# Editing a minibinder against a plasmid stabilization protein

The target is a plasmid stabilization protein from Pseudomonadota, or possibly one domain of it.

Target sequence: MRHFFSAEALSDLQRLHDFIAQENPAAASHVARELLDGISGLRRFPRMGKRVVIAPEQQAPDEIRDWLTGNYIVRYLILDDRIIILRIWHGKEDRG

Starting binder, 89 residues: SVENVDELLFDNTFLEFLTMFILSDPNVSKATLEEERKKLETLRDEAIKLKKKATDKEDRKALQDALNKIKKLIKKVNKKIAEIDKAAQ

The two are predicted to dock like this:
């Protein structure tokens, strides 16, 4: 598999970039470094994120996790030898 | 090896978005842009080396696509550096 980011995650990154460029462009370099360095860290330590809770008493598979860093939430899938980044949200965003 | 190709493709996606964010910063320094250009040039050179060794058709195509993207990013960074140099004159 050649893709470590889902199509949705790539769209999320573009949306986050557009938001930051519009609202706080001076922070763009710092945000990019923190977010993308954190994603690189997930590749080394895949189980450091928390299991996703879909609803009260209902949890997603253990292989799907959320990792929280600063103002961002990264949802990812753990496979045997890698991870796939599924979604990326800013903490103020509706995760719907 | 397959791991080296996959790692390069991840790094290409990583640098693509990092560069996009850096280019959006109106106060970005020339030094930051030069550092980013060096990373892109290193990745380009690694992709060229891996492509020469690749025997798998799918790997060669993915590496060529990555090279095309890296070259476009370097052009954008160079354009921004030139704009900074012109503004300093």
């Amino acid at each position: 598999m050649r893709h470590f980011f889902s199509a949705e995650a790539l769209s999320d990154l573009q949306r986050l970039h557009d938001f930051i460029a519009q609202e706080n462009p001076a922070a763009a370099s710092h945000v990019a470094r923190e977010l993308l360095d954190g994603i690189s860290g997930l590749r080394r330590f895949p189980r450091m994120g928390k299991r996703v809770v879909i609803a009260p008493e209902q949890q997603a598979p253990d292989e799907i996790r959320d990792w929280l860093t600063g103002n961002y939430i990264v949802r990812y899938l753990i496979l045997d030898d890698r991870i796939i980044i599924l979604r990326i949200w800013h903490g103020k965003e509706d995760r719907g | 090896s397959v791991e080296n190709v996959d790692e390069l493709l991840f790094d290409n996606t990583f640098l693509e978005f990092l560069t996009m964010f850096i280019l959006s910063d109106p106060n970005v320094s020339k030094a930051t842009l030069e550092e980013e250009r060096k990373k892109l040039e290193t990745l380009r050179d690694e992709a060229i080396k891996l492509k020469k060794k690749a025997t798998d058709k799918e790997d060669r195509k993915a590496l060529q696509d990555a090279l095309n993207k890296i070259k476009k990013l370097i052009k954008k960074v160079n354009k921004k550096i030139a704009e900074i140099d012109k503004a300093a004159q």

The site spans a helical face, including the target's L13, H17, I20, A32 and L36, and a strand running from R2 to F5. The binder meets it mainly with its first helix and the following loop. None of these binders has been made or tested, so all structures and binding effects are predictions.

Each step edits the parent, the best design so far. Edited residues always belong to the binder.

## E7N and I22F

In the first helix, E7 grazes the target's R43, and I22 its S29. Does this pair enhance affinity, reduce it or leave it alone?

Predicted affinity falls sharply, and the binder has no reliable placement. Such light contacts do not explain the loss.

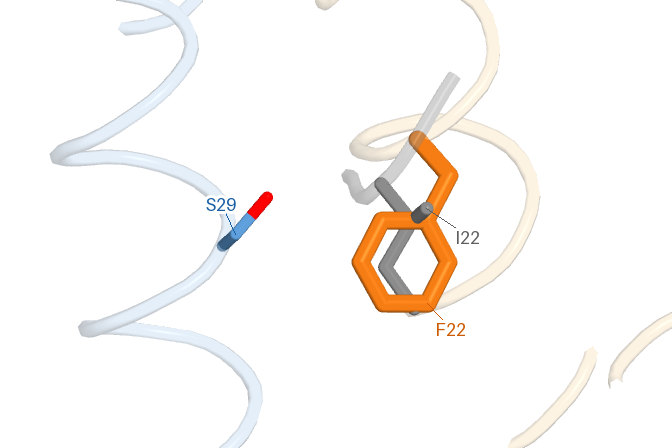
I22F beside target S29, with the old side chain gray, the new one orange and target residues blue. In every panel, a dashed line is a polar contact in that particular model; some don't hold up in repeat predictions, and the text doesn't count them.

## F10M, T13M, S24G and D25Y

F10 rests against the target's F4, F5 and R43, and T13 against its F5. S24 and D25 hydrogen-bond to target H17 and S29, respectively. Do these edits make a weaker binder?

Yes, much weaker in the model, with no clear docking position. Losing an aromatic ring and both polar side chains may all contribute.

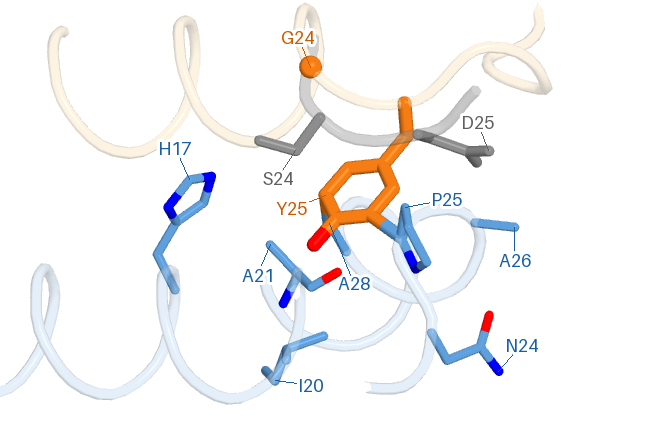
D25Y and S24G near target H17, P25 and A26.

## L18V, F21V, I22A and S24K

L18 covers the target's A32 and L36, while F21 meets its H17, I20, A28 and A32. I22 brushes target S29, and S24 bonds to target H17. Would this variant outcompete the parent?

No, it is predicted to lose badly, and its position is uncertain. Shrinking several hydrophobic side chains together probably leaves gaps.

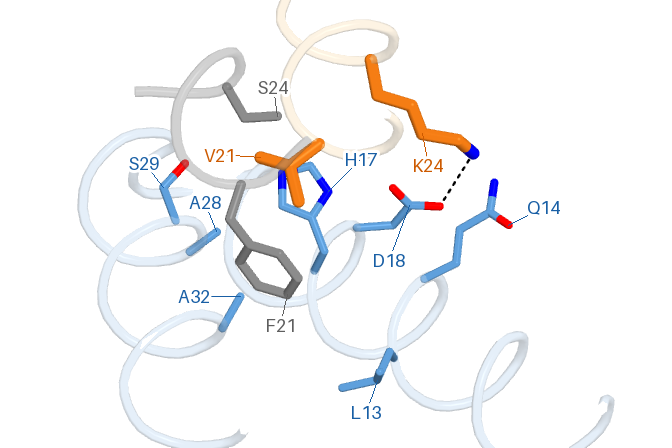
F21V and S24K near target H17, A28 and A32.

## E7A, T13I, F14N and F21H

E7 sits by the target's R43, T13 on its F5, F14 on its L36, and F21 between its H17 and A32. Should we expect binding to stay intact or change?

Expect a large change for the worse, with no settled complex. Asparagine and histidine may be too polar for these greasy patches, though no edit is isolated.

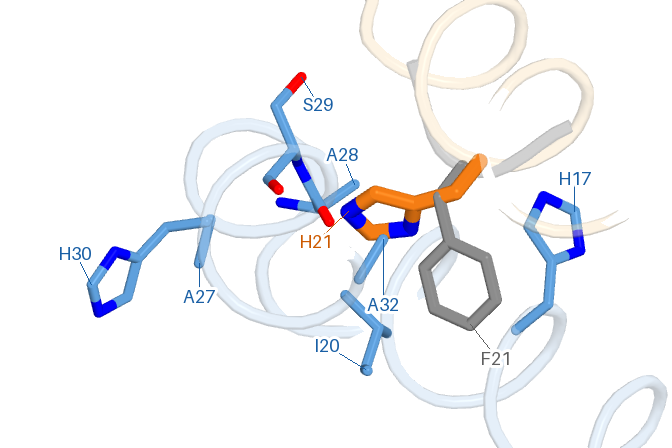
F21H overlaid on the parent's pose, near target H17, I20 and A32.

## M20R

M20 lies against the target's Q14 and H17, with a backbone hydrogen bond to H17. What does arginine here do to binding?

Predicted binding weakens, and the placement becomes unreliable. A long, charged side chain may sit poorly beside the histidine.

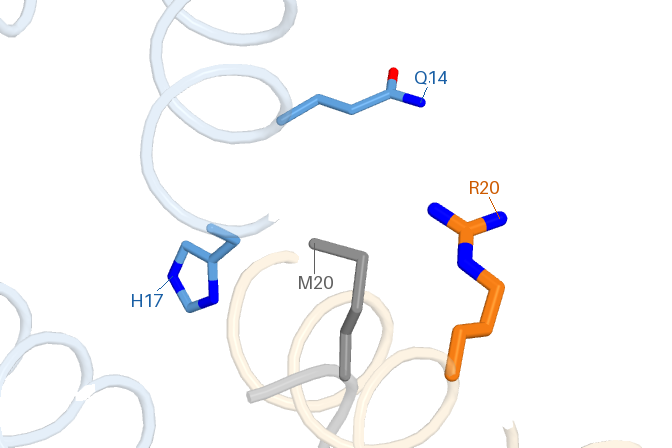
M20R beside target Q14 and H17.

## V2L and F21Y

V2 has no lasting target contact, while F21 nestles among the target's H17, I20, A28 and A32. Is this pair enhancing, reducing or neutral?

It strongly reduces predicted affinity, leaving the docking unresolved. Tyrosine's hydroxyl may lack room or a partner, although V2L could also matter.

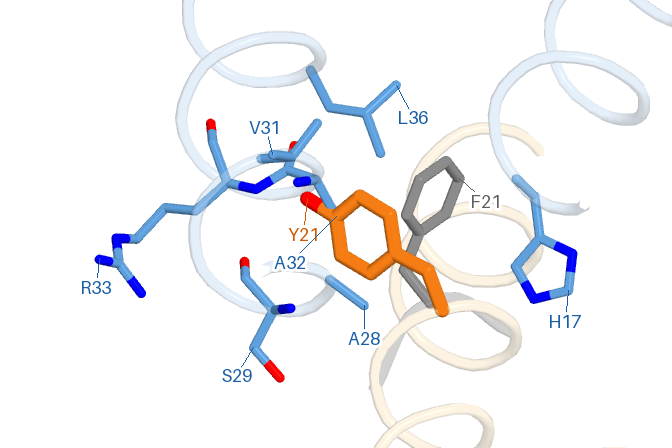
F21Y overlaid on the parent's pose, near target H17, A28 and A32.

## V5Y, F10A, F14R and F21Y

V5 skims the target's R2. The phenylalanines span the site, with F10 on the target's strand, F14 on its L36 and F21 by its I20. Is this variant a weaker binder?

Yes, far weaker by prediction, with no dependable fit. It plausibly gives up too much hydrophobic contact at once.

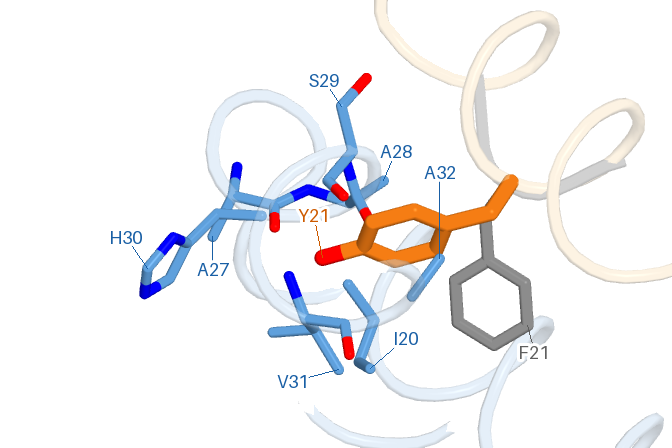
F21Y overlaid on the parent's pose, near target I20, V31 and A32.

## V2Y, F10D, L18H and D25L

V2 makes no steady contact. F10 touches the target's F4, F5 and R43, L18 its A32 and L36, and D25 its A26 and S29. Could these edits beat the parent?

No, the model puts them far behind and cannot place the binder. Burying aspartate against aromatic rings is likely costly, even with arginine nearby, but the other edits may share the blame.

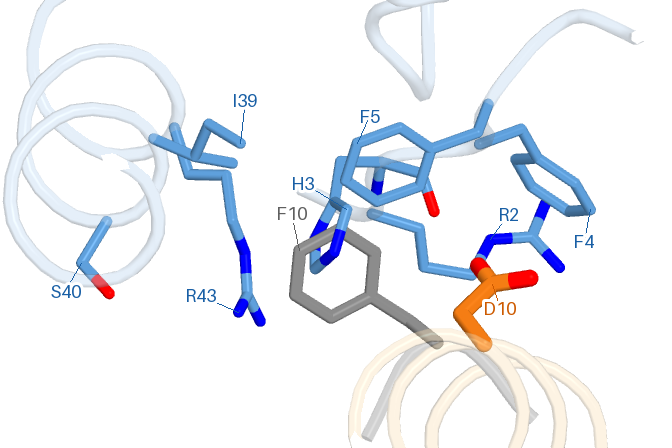
F10D near target F4, F5 and R43.

## F21W and D59P

F21 occupies the patch around the target's I20 and A32. D59, in the third helix, forms a salt bridge with target R2. Does binding survive unchanged?

No, it is predicted to worsen greatly, with no trustworthy pose. Tryptophan may crowd the patch, while proline removes a charge and could disturb its helix.

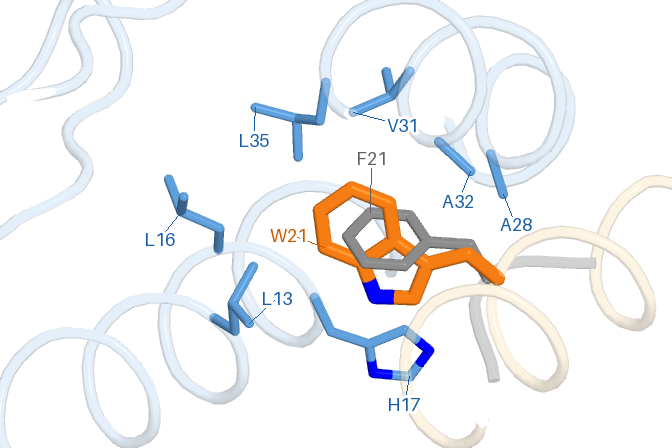
F21W near target L16, H17, V31 and L35.

## M20L and S24I

M20 leans on the target's Q14 and H17, and S24 hydrogen-bonds to that same histidine. What follows for binding?

Predicted binding strengthens, and this becomes the parent. L20 keeps only the backbone bond to H17, while I24 settles against the target's H17, I20, A21 and A28. Binder F14 also reaches target I39, and binder F21 leaves A28. Trading a small polar group for broad hydrophobic contact likely helps, though the edits are not tried separately.

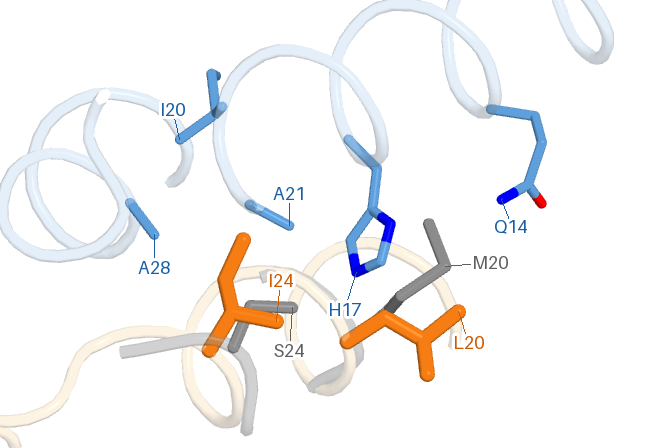
S24I and M20L near target Q14, H17, I20, A21 and A28.

## I24Y and N27L

I24 now covers the target's H17, I20, A21 and A28, and N27, in the loop, grazes its A26. Does affinity rise, fall or hold?

It falls steeply in the prediction, and the docking is uncertain. Tyrosine may be too large for isoleucine's spot, or the loop may need its asparagine.

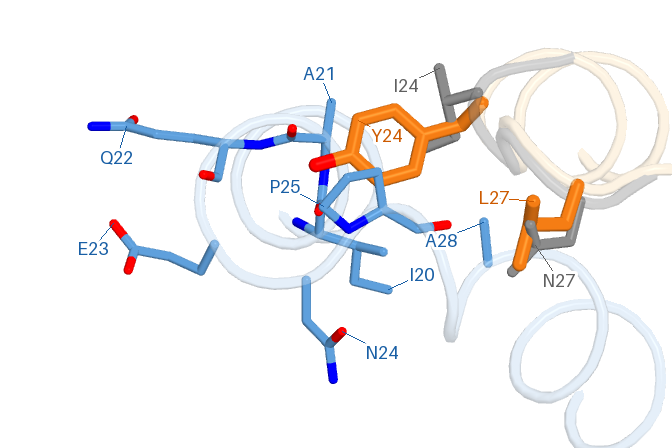
I24Y and N27L overlaid on the parent's pose, near target I20, A21 and P25.

## V28A

The loop's V28 only brushes the target's S29. Does trimming it weaken the binder?

Yes, the modelled binding is much weaker, with no firm placement. That faint contact cannot explain it; perhaps valine supports the loop's shape.

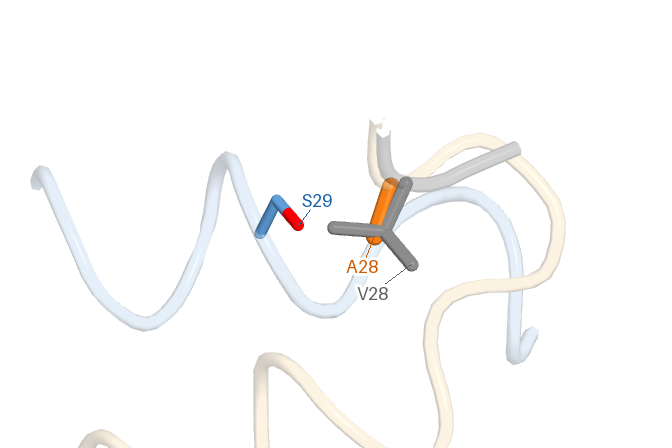
V28A overlaid on the parent's pose, beside target S29.

## N27M

N27 just reaches the target's A26. Would methionine here outcompete the parent?

No, it is expected to lose heavily, and no convincing complex emerges. The contacts offer little explanation, but asparagine often stabilizes turns, which would also fit the variant containing N27L.

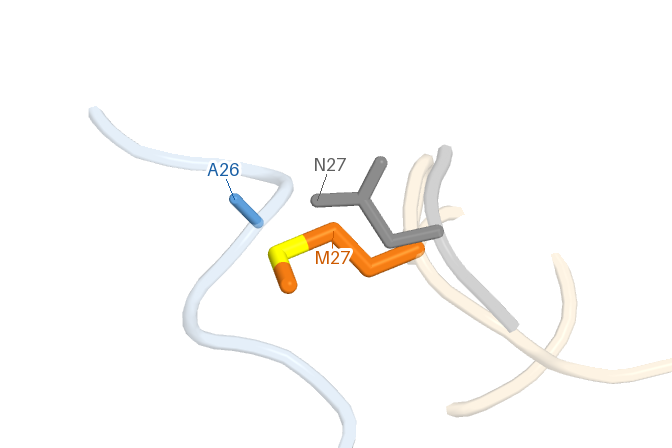
N27M overlaid on the parent's pose, beside target A26.

## F21M

In this parent, F21 touches the target's L16, H17, I20, V31, A32 and L35. Should methionine preserve binding or change it?

It changes predicted binding for the better, and the edit carries forward. M21 gives up the target's L16 and L35 but regains A28. Binder F17 picks up target L16 and A32, and binder F10 reaches target I85, while binder D25 loses some contact with S29. A flexible hydrophobic chain, slimmer than a ring yet longer than valine, may let the helix seat better.

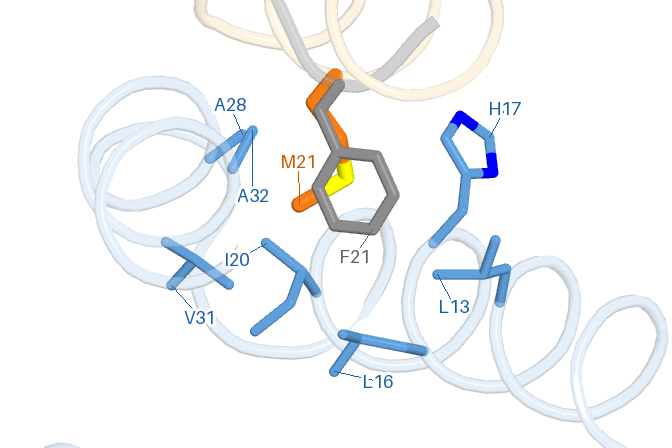
F21M among target H17, I20, A28, V31 and A32.

## P26V

The loop's P26 rests on the target's P25 and A26. How does valine affect binding?

Predicted binding becomes far weaker, and the binder's position is unresolved. Proline's rigid ring probably holds the loop in shape against the target.

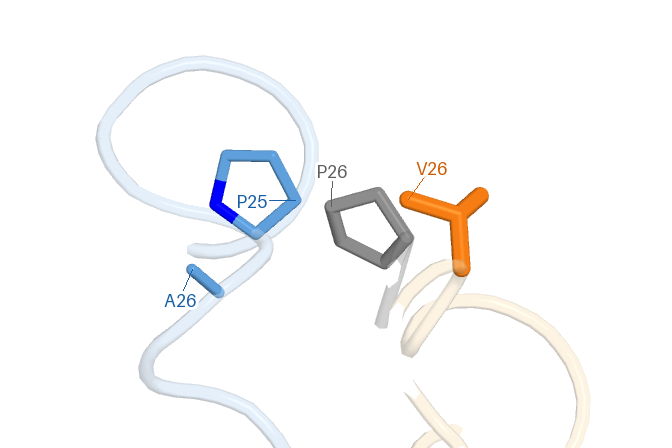
P26V overlaid on the parent's pose, beside target P25 and A26.

## E7N, F14L, I22F and K49E

E7 now forms a salt bridge with the target's R43, F14 touches its F5, L36 and I39, and I22 grazes its S29. K49, in the second helix, has no steady contact. Is this set enhancing, reducing or neutral?

It greatly enhances predicted affinity and becomes the parent. N7 hydrogen-bonds to the backbone of target M1 and H3, L14 keeps L36 and I39, and F22 spreads over S29, A32 and R33. Binder T32 gains a hydrogen bond to target R33, while E49 stays out of contact.

No single edit can take the credit. E7N and I22F fared badly on the starting design, so their value seems to depend on the edits around them.

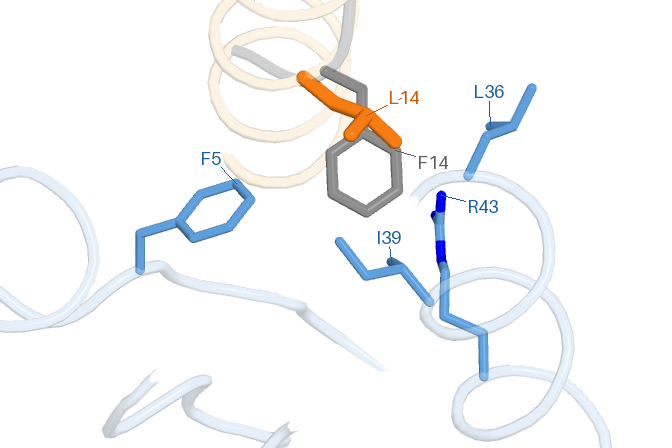
F14L near target F5, L36, I39 and R43.

## What this target wants

The best design carries E7N, F14L, M20L, F21M, I22F, S24I and K49E. Its interface is modelled with confidence, and its predicted binding is far better than the starting design's.

Final sequence: SVENVDNLLFDNTLLEFLTLMFLIDPNVSKATLEEERKKLETLRDEAIELKKKATDKEDRKALQDALNKIKKLIKKVNKKIAEIDKAAQ

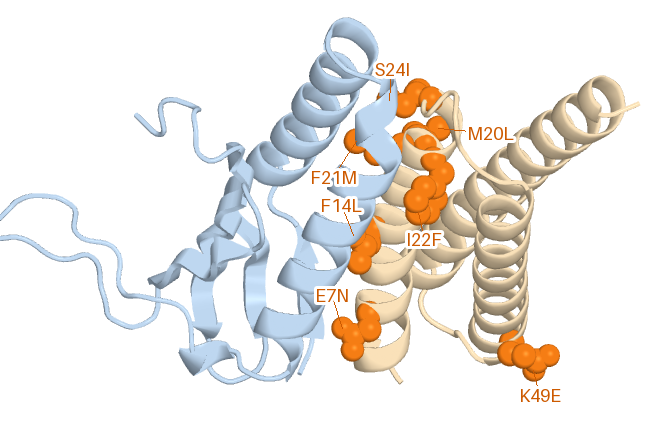
The final complex, with the target pale blue, the binder pale orange and changed side chains as orange spheres.

The predictions favor a hydrophobic stripe along the binder's first helix. F10 covers the target's strand, while L14, F17 and L18 meet its helices. Flexible methionine suits position 21, with isoleucine at 24 beside target I20 and phenylalanine at 22 against target R33.

Polar contacts frame that stripe in the best model. Binder D6 and D11 pair with target R2 and R43, N7 bonds to the target's backbone, and D25 and T32 bond to its S29 and R33.

The predictions also favor keeping the binder's P26, N27 and V28, and avoiding arginine at 20. Polar residues within the stripe and larger rings at 21 or 24 look unpromising too, though they appear only alongside other edits.